# Working through a nanobody interface on a response regulator

The surface this nanobody covers is made of two helical stretches and their neighbouring loops, mixing hydrophobic side chains with charged ones. It belongs to a response regulator from Hyphomonadaceae. All structures and binding changes here come from a computer model judging predicted interfaces, and none is measured.

Target sequence: MSSTNLSSDRAKAAPASRLILVEDDENVRRSMTMLLRARGFRIDAFRNGTELLMMNGQHGGDCLLIDYKMPRIDGLELMRRTREINDRTPAIMITGFYSDSLQERALQVGYSRVVEKPSTPAILEDTIRQMLS

Starting nanobody: QVQLVESGGGLVQAGGSLRLSCAASGSVSNILANGWYRQAPGKQRELVAAIFSDGRIYYADSVKGRFTISRDNAKNTVYLQMNSLKPGDTAVYYCNLLLLRPDGIDDYWGQGTQVTVSS

Here is the predicted structure of the unmutated complex.
């Protein structure tokens, strides 16, 4: 008689990483949310930087994904303010136009990486998982 | 400069109601958000409710259906109507105002008002 204790072989998996997306374009916000959930992430999406700042670091995210070009508060200013309130959550800037100058400015204000959109799902997922490992 | 003056806190029995007010004076322009936070002893300050410049309203899950935020733009005053109060609502409540300035974001806080809910 063979008995297998499958419960001991399948230790409870760690909860999926939670991502915070800040993106003002409704269609991009919806599509990125669907994409990232399909890659196994939990995701909360914000329409603008003010909504994130009002959470005062209490957003519950493991990683921030922030669009660079947004009205009123852009991704650079949002990161400056996020770091000022001592929210040290790892962050990726997402931009429709990458430049070395933008990457330097993003790293200076506290981003870990800059990813050009559109990107393949694999590139974005790999970047996130590298930062969280 | 902006100054925030809170009022309306106090002691109330569970099930009771309080209305908090926060009047802003000074150079109030280009509001990004106006809201209420609370901090119970030994806890981090948490967002309770906020009104954003586009008219959207946020409520923490713990207060939905019981608290109502509103704003009188003519008086630069934000209100928090707190109904069906529970002992877990006991905290210092802080008014907050975020303004967009040409060189960034100005963040203003009131001094806080105590709300105590007895069982």
């Amino acid at each position: 008689m063979s008995s297998t204790n499958l419960s001991s072989d399948r230790a409870k998996a760690a909860p999926a990483s939670r991502l915070i997306l800040v993106e003002d374009d409704e269609n991009v916000r919806r599509s990125m949310t669907m994409l990232l959930r399909a890659r196994g992430f939990r995701i909360d999406a914000f329409r603008n930087g003010t909504e994130l700042l009002m959470m005062n670091g209490q957003h519950g995210g493991d990683c921030l994904l922030i669009d660079y070009k947004m009205p009123r508060i852009d991704g650079l200013e949002l990161m400056r303010r996020t770091r000022e309130i001592n929210d040290r959550t790892p962050a990726i800037m997402i931009t429709g136009f990458y430049s070395d100058s933008l990457q330097e400015r993003a790293l200076q204000v506290g981003y870990s990486r800059v990813v050009e959109k559109p990107s393949t799902p694999a590139i974005l997922e790999d970047t996130i998982r590298q930062m969280l490992s | 400069q902006v100054q925030l003056v809170e009022s309306g806190g106090g002691l109330v029995q569970a099930g009771g109601s309080l209305r908090l007010s926060c009047a802003a004076s000074g150079s109030v322009s280009n509001i990004l958000a106006n809201g209420w936070y609370r901090q119970a002893p030994g806890k981090q300050r948490e967002l309770v409710a906020a009104i954003f410049s586009d008219g959207r309203i946020y409520y923490a899950d713990s207060v939905k259906g019981r608290f109502t935020i509103s704003r009188d733009n003519a008086k630069n005053t934000v209100y928090l109507q707190m109904n069906s109060l529970k002992p877990g609502d006991t905290a210092v409540y802080y008014c907050n105002l975020l303004l967009l300035r040409p060189d960034g974001i100005d963040d203003y806080w009131g001094q806080g008002t105590q709300v105590t809910v007895s069982s």

Residues are numbered sequentially along each chain, without an antibody numbering scheme. Each candidate adds one mutation to the parent sequence, the best design so far, and replaces it only if predicted to bind better.

## CDR1 beside target Met54

Q: Binder Gly35 only grazes target Met54. Is mutating glycine 35 to arginine likely to hurt the interaction?

A: Yes, it is predicted to hurt badly. The model finds no reliable pose for this candidate. Glycine has no side chain, and there may be no room for a long, charged one so near Met54.

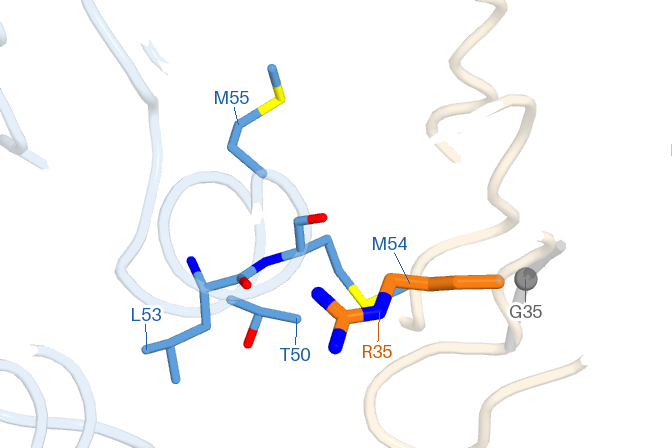
Glycine 35 to arginine, overlaid on the parent's pose near target Thr50, Leu53, Met54 and Met55, with the old side chain gray, the new one orange and target residues blue. Throughout, dashed lines are the polar contacts of just the one model drawn; only those that persist from model to model count as bonds in the text.

Q: Binder Ala33 rests against target Met54. Does alanine 33 to methionine make the binder stick better?

A: No, predicted binding is far worse, and no trustworthy pose emerges. Methionine keeps the hydrophobic character but is much longer, so the likely problem is crowding where a methyl group already reaches the target.

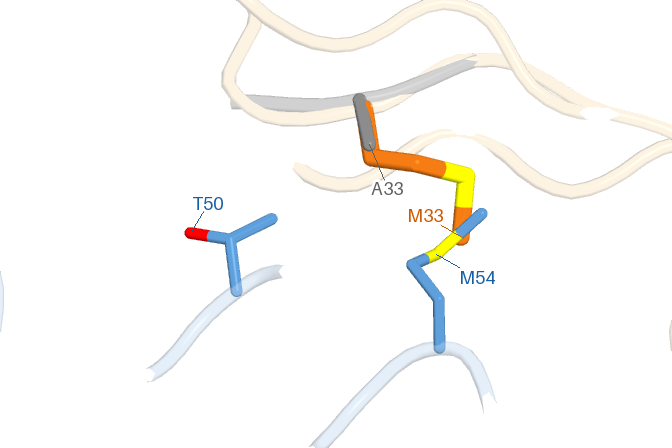
Alanine 33 to methionine, overlaid on the parent's pose, with target Thr50 and Met54.

## CDR3 and CDR2 near target Glu77 and Arg72

Q: Binder Gly104, in CDR3, lightly brushes target Glu77. Will glycine 104 to alanine let the binder engage more strongly?

A: No, less strongly, according to the model. Ala104 makes no lasting contact with the target. Glycine allows backbone angles that other residues resist, and the loop may need that freedom here.

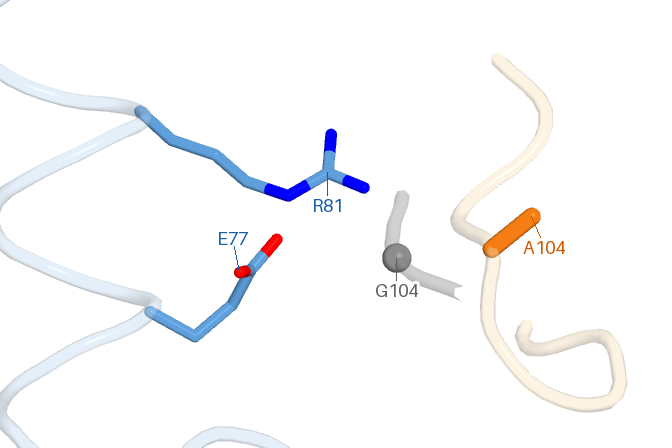
Glycine 104 to alanine, with target Glu77 and Arg81.

Q: Binder Leu100 lies against target Arg72. How does leucine 100 to glutamine change binding?

A: It erodes predicted binding. Gln100 still lies against Arg72, but binder Ser53 loses its hydrogen bond to that arginine. The stem of an arginine is hydrophobic, and a nonpolar neighbour may hold it in place better than a polar amide does.

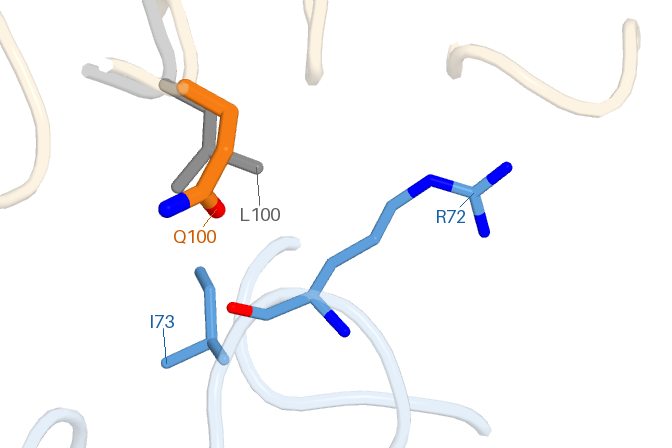
Leucine 100 to glutamine, with target Arg72 and Ile73.

Q: Binder Ser53, in CDR2, hydrogen-bonds to target Arg72. Is serine 53 to valine likely to weaken the interaction?

A: Yes, the model expects a weaker interaction. Val53 touches Arg72 but has no hydroxyl to accept a hydrogen bond. Simple packing apparently does not make up for the lost polar contact.

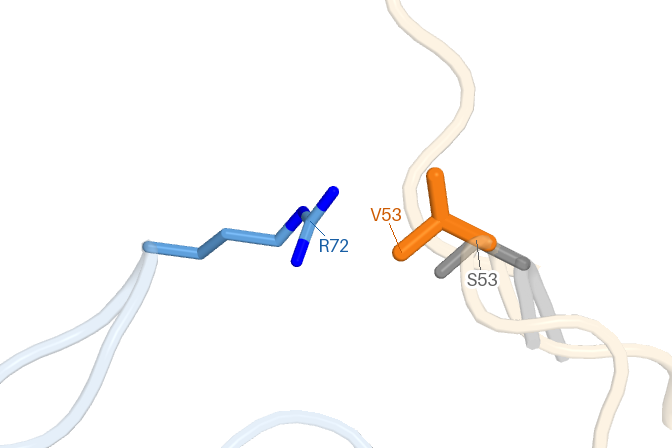
Serine 53 to valine, with target Arg72.

## CDR2 and CDR1 around target Arg47, Glu51 and Ile73

Q: Binder Arg56 forms a salt bridge with target Glu51 and packs against target Arg47, despite their like charges. Does arginine 56 to tyrosine improve the hold on the target?

A: No, it makes predicted binding much worse, leaving no dependable pose. Tyrosine removes the repulsion from Arg47 but cannot form the salt bridge, which suggests that the attraction to Glu51 matters more. The rigid ring may also fit poorly.

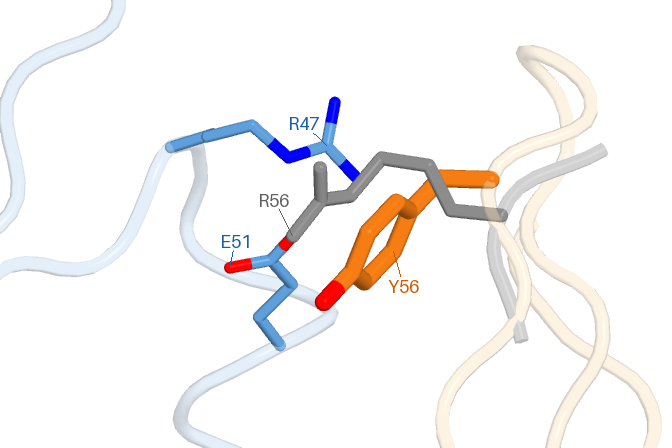
Arginine 56 to tyrosine, with target Arg47 and Glu51.

Q: Binder Leu32, in CDR1, nestles against target Arg72 and Ile73. Will leucine 32 to tryptophan give stronger engagement?

A: No, the predicted engagement is far weaker, and the model cannot place the binder with confidence. Both residues are hydrophobic, so size and shape are the probable cause: tryptophan's double ring may not fit where leucine does.

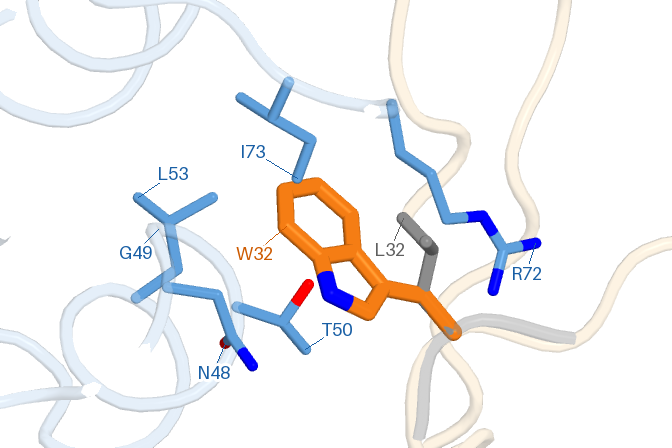
Leucine 32 to tryptophan, overlaid on the parent's pose, with target residues including Thr50, Leu53, Arg72 and Ile73.

Q: Binder Arg56 still pairs with target Glu51 and leans on target Arg47. What does arginine 56 to proline do to binding?

A: It lowers predicted binding, though less severely than tyrosine. Pro56 keeps contact with Arg47 but gives up the salt bridge. Both replacements remove the positive charge and both fall behind, which points to the pairing with Glu51 as valuable.

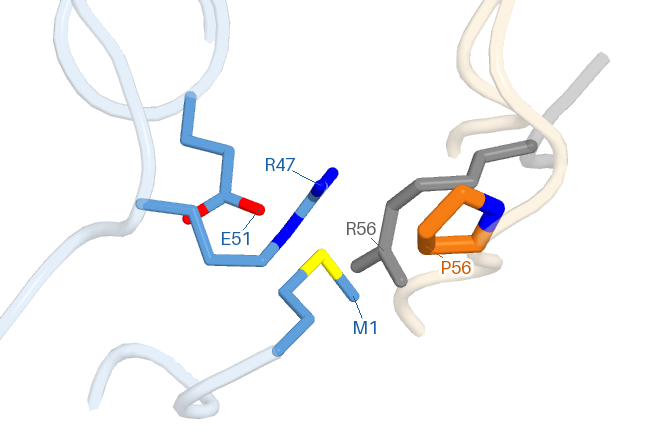
Arginine 56 to proline, with target Met1, Arg47 and Glu51.

Q: Binder Ile57, in CDR2, has no consistent contact with the target. Is isoleucine 57 to threonine likely to hurt the interaction?

A: No, it is predicted to help, and Thr57 joins the parent sequence. Threonine makes no consistent contact either, so the contacts do not explain the gain. An indirect effect on the loop that carries Arg56 is possible.

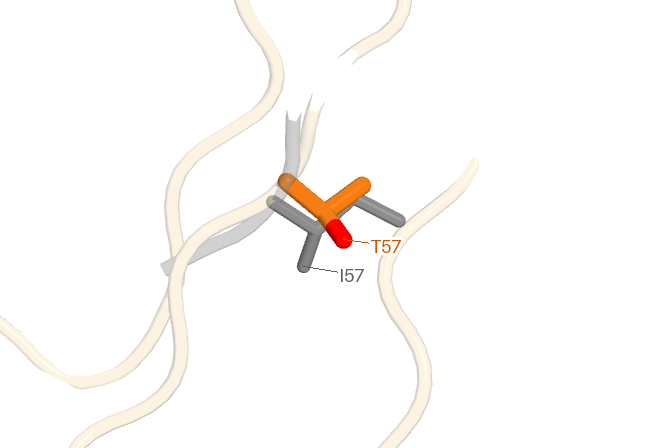
Isoleucine 57 to threonine, with no target residue near enough to draw.

## CDR3 across target Met54, Ile73 and Arg81

Q: Binder Leu98 presses against target Met54. Does leucine 98 to isoleucine make the binder stick better?

A: No, computed binding is far worse. Ile98 still meets Met54, but the hydrogen bond from binder Ser53 to target Arg72 disappears. Isoleucine branches closer to the backbone, which might disturb the fit in this particular parent sequence, although the contacts hardly explain so large a drop.

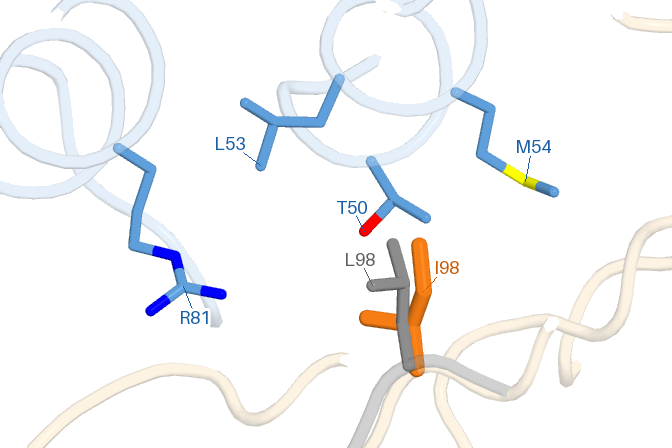
Leucine 98 to isoleucine, with target Thr50, Leu53, Met54 and Arg81.

Q: Binder Asp107 touches target Arg81 and forms a salt bridge with it. Will aspartate 107 to isoleucine let the binder engage more strongly?

A: Yes, more strongly in the prediction, so Ile107 is carried forward with Thr57. The new residue has no stable target contact. Binder Leu32 also loses its packing on target Ile73, and binder Arg45 its backbone hydrogen bond to target Gln58. These losses cannot account for a gain. Perhaps isoleucine favors a useful CDR3 shape, while the salt bridge was worth little.

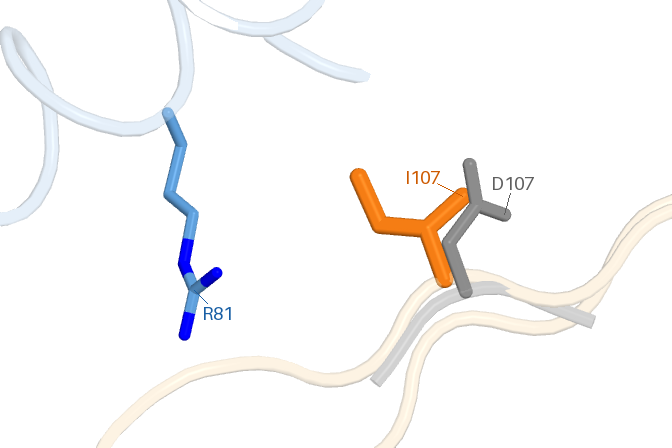
Aspartate 107 to isoleucine, with target Arg81.

Q: Binder Ile105 packs against target Ile73 and makes backbone hydrogen bonds to target Glu77 and Arg81. How does isoleucine 105 to glutamate change binding?

A: It sharply erodes predicted binding, and the pose shifts. Glu105 now touches and hydrogen-bonds to target Thr50. Binder Phe52 loses target Thr50 and gains Met55, binder Leu47 leaves target Met54, and binder Gln44 loses its hydrogen bond to target Gln58. New backbone hydrogen bonds to target Asn56 and Gln58 do not compensate. A negative charge probably suits neither the hydrophobic Ile73 nor the acidic Glu77.

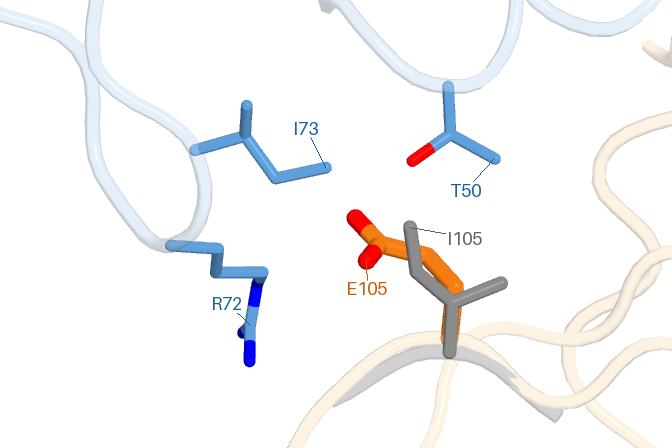
Isoleucine 105 to glutamate, with the parent overlaid on the new pose, near target Thr50, Arg72 and Ile73.

Q: With Ile107 in the parent sequence, binder Leu98 contacts both target Leu53 and Met54. Is leucine 98 to isoleucine likely to hurt in this setting?

A: No, the predicted interaction stays about the same, and the parent keeps Leu98. Ile98 retains Met54 but not Leu53. The same mutation was very costly before Ile107 arrived, so its effect seems to depend on the rest of CDR3.

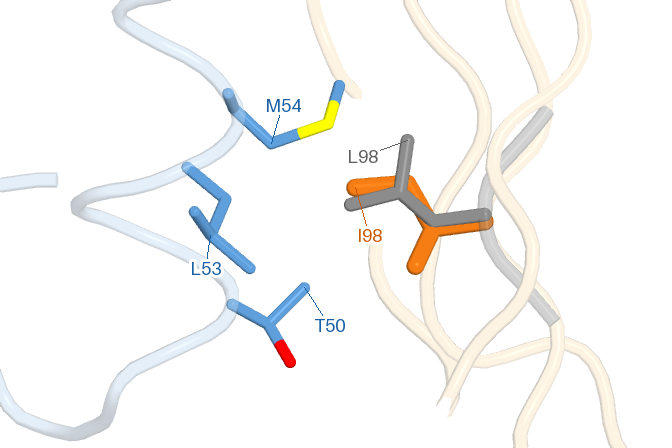
Leucine 98 to isoleucine in the Ile107 parent, with target Thr50, Leu53 and Met54.

## Binder position 35 and target Met54

Q: Binder Gly35 remains in faint contact with target Met54. Does glycine 35 to proline tighten binding?

A: No, predicted binding becomes much worse, with no credible pose. Proline adds bulk, restricts the backbone and removes a backbone hydrogen-bond donor, any of which could upset this site.

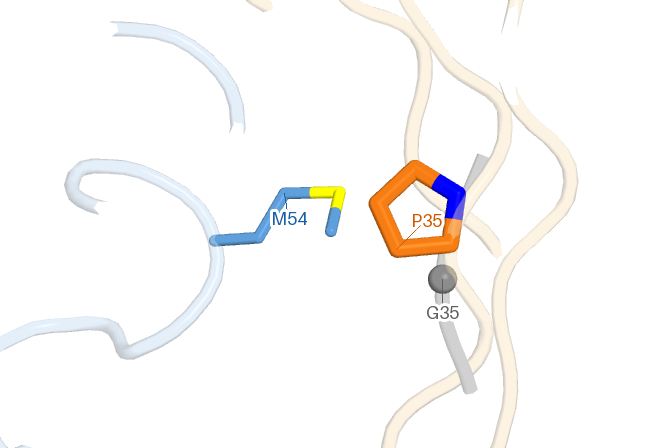
Glycine 35 to proline, with target Met54.

Q: Starting from that same slight contact between binder Gly35 and target Met54, will glycine 35 to asparagine strengthen engagement?

A: No, the model predicts far weaker engagement and again cannot settle on a pose. Arginine, proline and asparagine differ widely in chemistry, yet all fare badly. The simplest inference is that position 35 has very little room for a side chain.

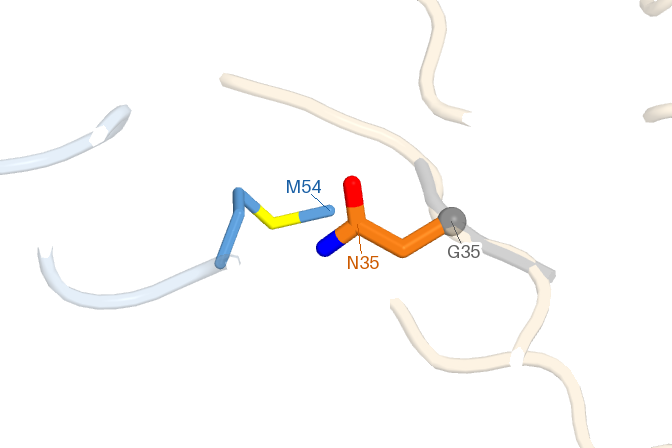
Glycine 35 to asparagine, overlaid on the parent's pose, with target Met54.

## CDR3 along target Arg72 and Ile73

Q: Binder Ile105 sits against target Ile73, with backbone hydrogen bonds to target Glu77 and Arg81. What does isoleucine 105 to arginine do to binding?

A: It reduces predicted binding, and the binder adopts a different pose. Arg105 packs against target Asn56 and Ile85, hydrogen-bonds to their backbones, and makes a backbone hydrogen bond to target Gln58. Both charges have now displaced the binder, suggesting that the original site needs a nonpolar side chain.

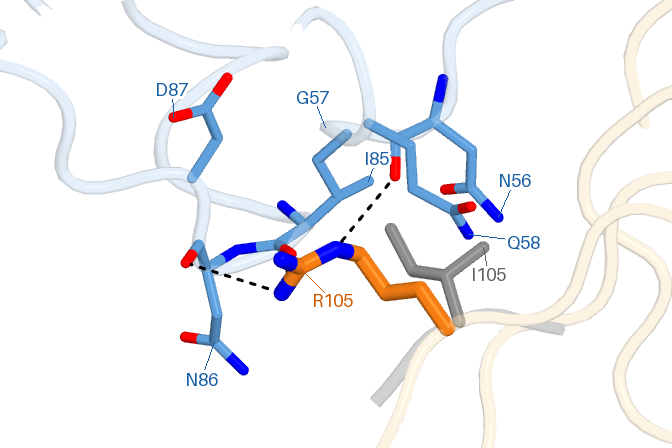
Isoleucine 105 to arginine, with the parent overlaid on the new pose, near target residues including Asn56, Gln58 and Ile85.

Q: Binder Leu100 rests on target Arg72. Is leucine 100 to methionine likely to hurt the interaction?

A: No, the model expects little change, and the parent keeps Leu100. Met100 only skims Arg72 and target Ile73. Since methionine is tolerated and glutamine was not, nonpolar character may matter more here than exact shape.

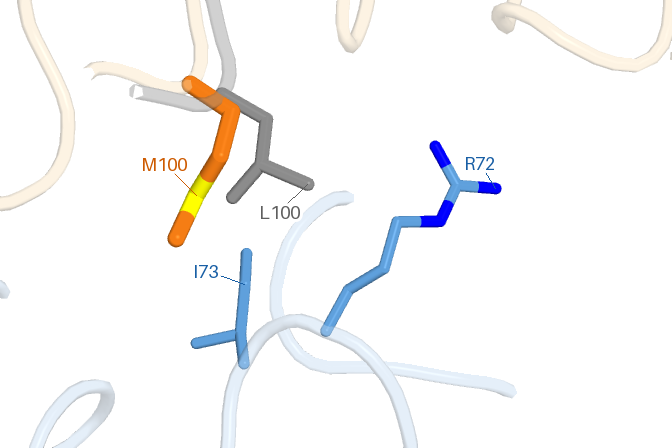
Leucine 100 to methionine, with target Arg72 and Ile73.

Q: Binder Ile105 still contacts target Ile73 through its side chain and target Glu77 and Arg81 through backbone hydrogen bonds. Does isoleucine 105 to valine make the binder stick better?

A: Yes, it improves predicted binding, and Val105 enters the parent sequence. It keeps the same packing and hydrogen bonds, so the contacts alone do not explain the gain. Valine is nonpolar and branched like isoleucine but one carbon smaller, and may fit more comfortably.

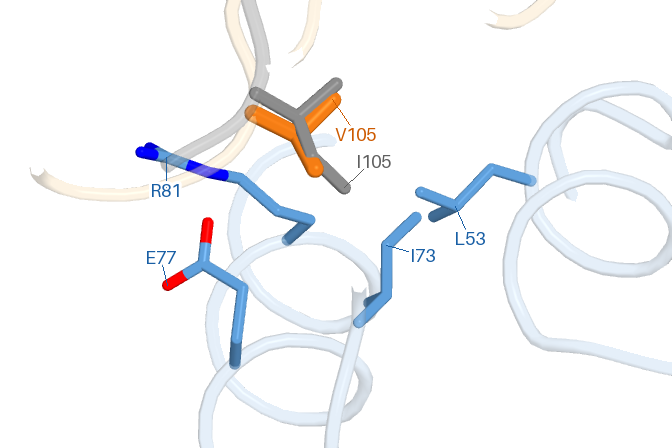
Isoleucine 105 to valine, with target Leu53, Ile73, Glu77 and Arg81.

## The whole interface

The best design combines isoleucine 57 to threonine, aspartate 107 to isoleucine and isoleucine 105 to valine. It is predicted to bind far better than the starting nanobody, and its interface is modelled with confidence.

Final nanobody: QVQLVESGGGLVQAGGSLRLSCAASGSVSNILANGWYRQAPGKQRELVAAIFSDGRTYYADSVKGRFTISRDNAKNTVYLQMNSLKPGDTAVYYCNLLLLRPDGVDIYWGQGTQVTVSS

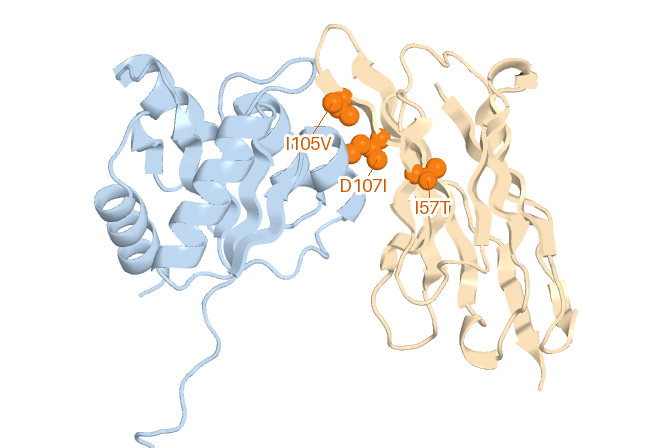
The final complex, with the target pale blue, the binder pale orange and the side chains that differ from the start as orange spheres.

The predictions favor a close, largely nonpolar fit around target Met54. Binder Ala33, Leu47, Phe52 and Leu98 surround it, and binder Tyr37 hydrogen-bonds to its backbone. Positions 33 and 35 do best as alanine and glycine, while leucine is the safer choice at 98. Nearby, binder Gln44 hydrogen-bonds to target Gln58 and binder Trp109 rests on target Asn56, though neither was varied.

Around target Arg72 and Ile73, the model prefers moderate hydrophobic side chains: leucine at binder position 32, leucine or methionine at 100, and valine at 105. It also favors keeping Gly104 and two polar pairings, binder Ser53 with target Arg72 and binder Arg56 with target Glu51. The salt bridge to target Arg81 appears dispensable, and binder Thr57 and Ile107 help without steady target contact.

The predictions argue against extra bulk at binder positions 32, 33 and 35, glutamine at 100, either charge at 105, and giving up the hydroxyl at 53 or the positive charge at 56.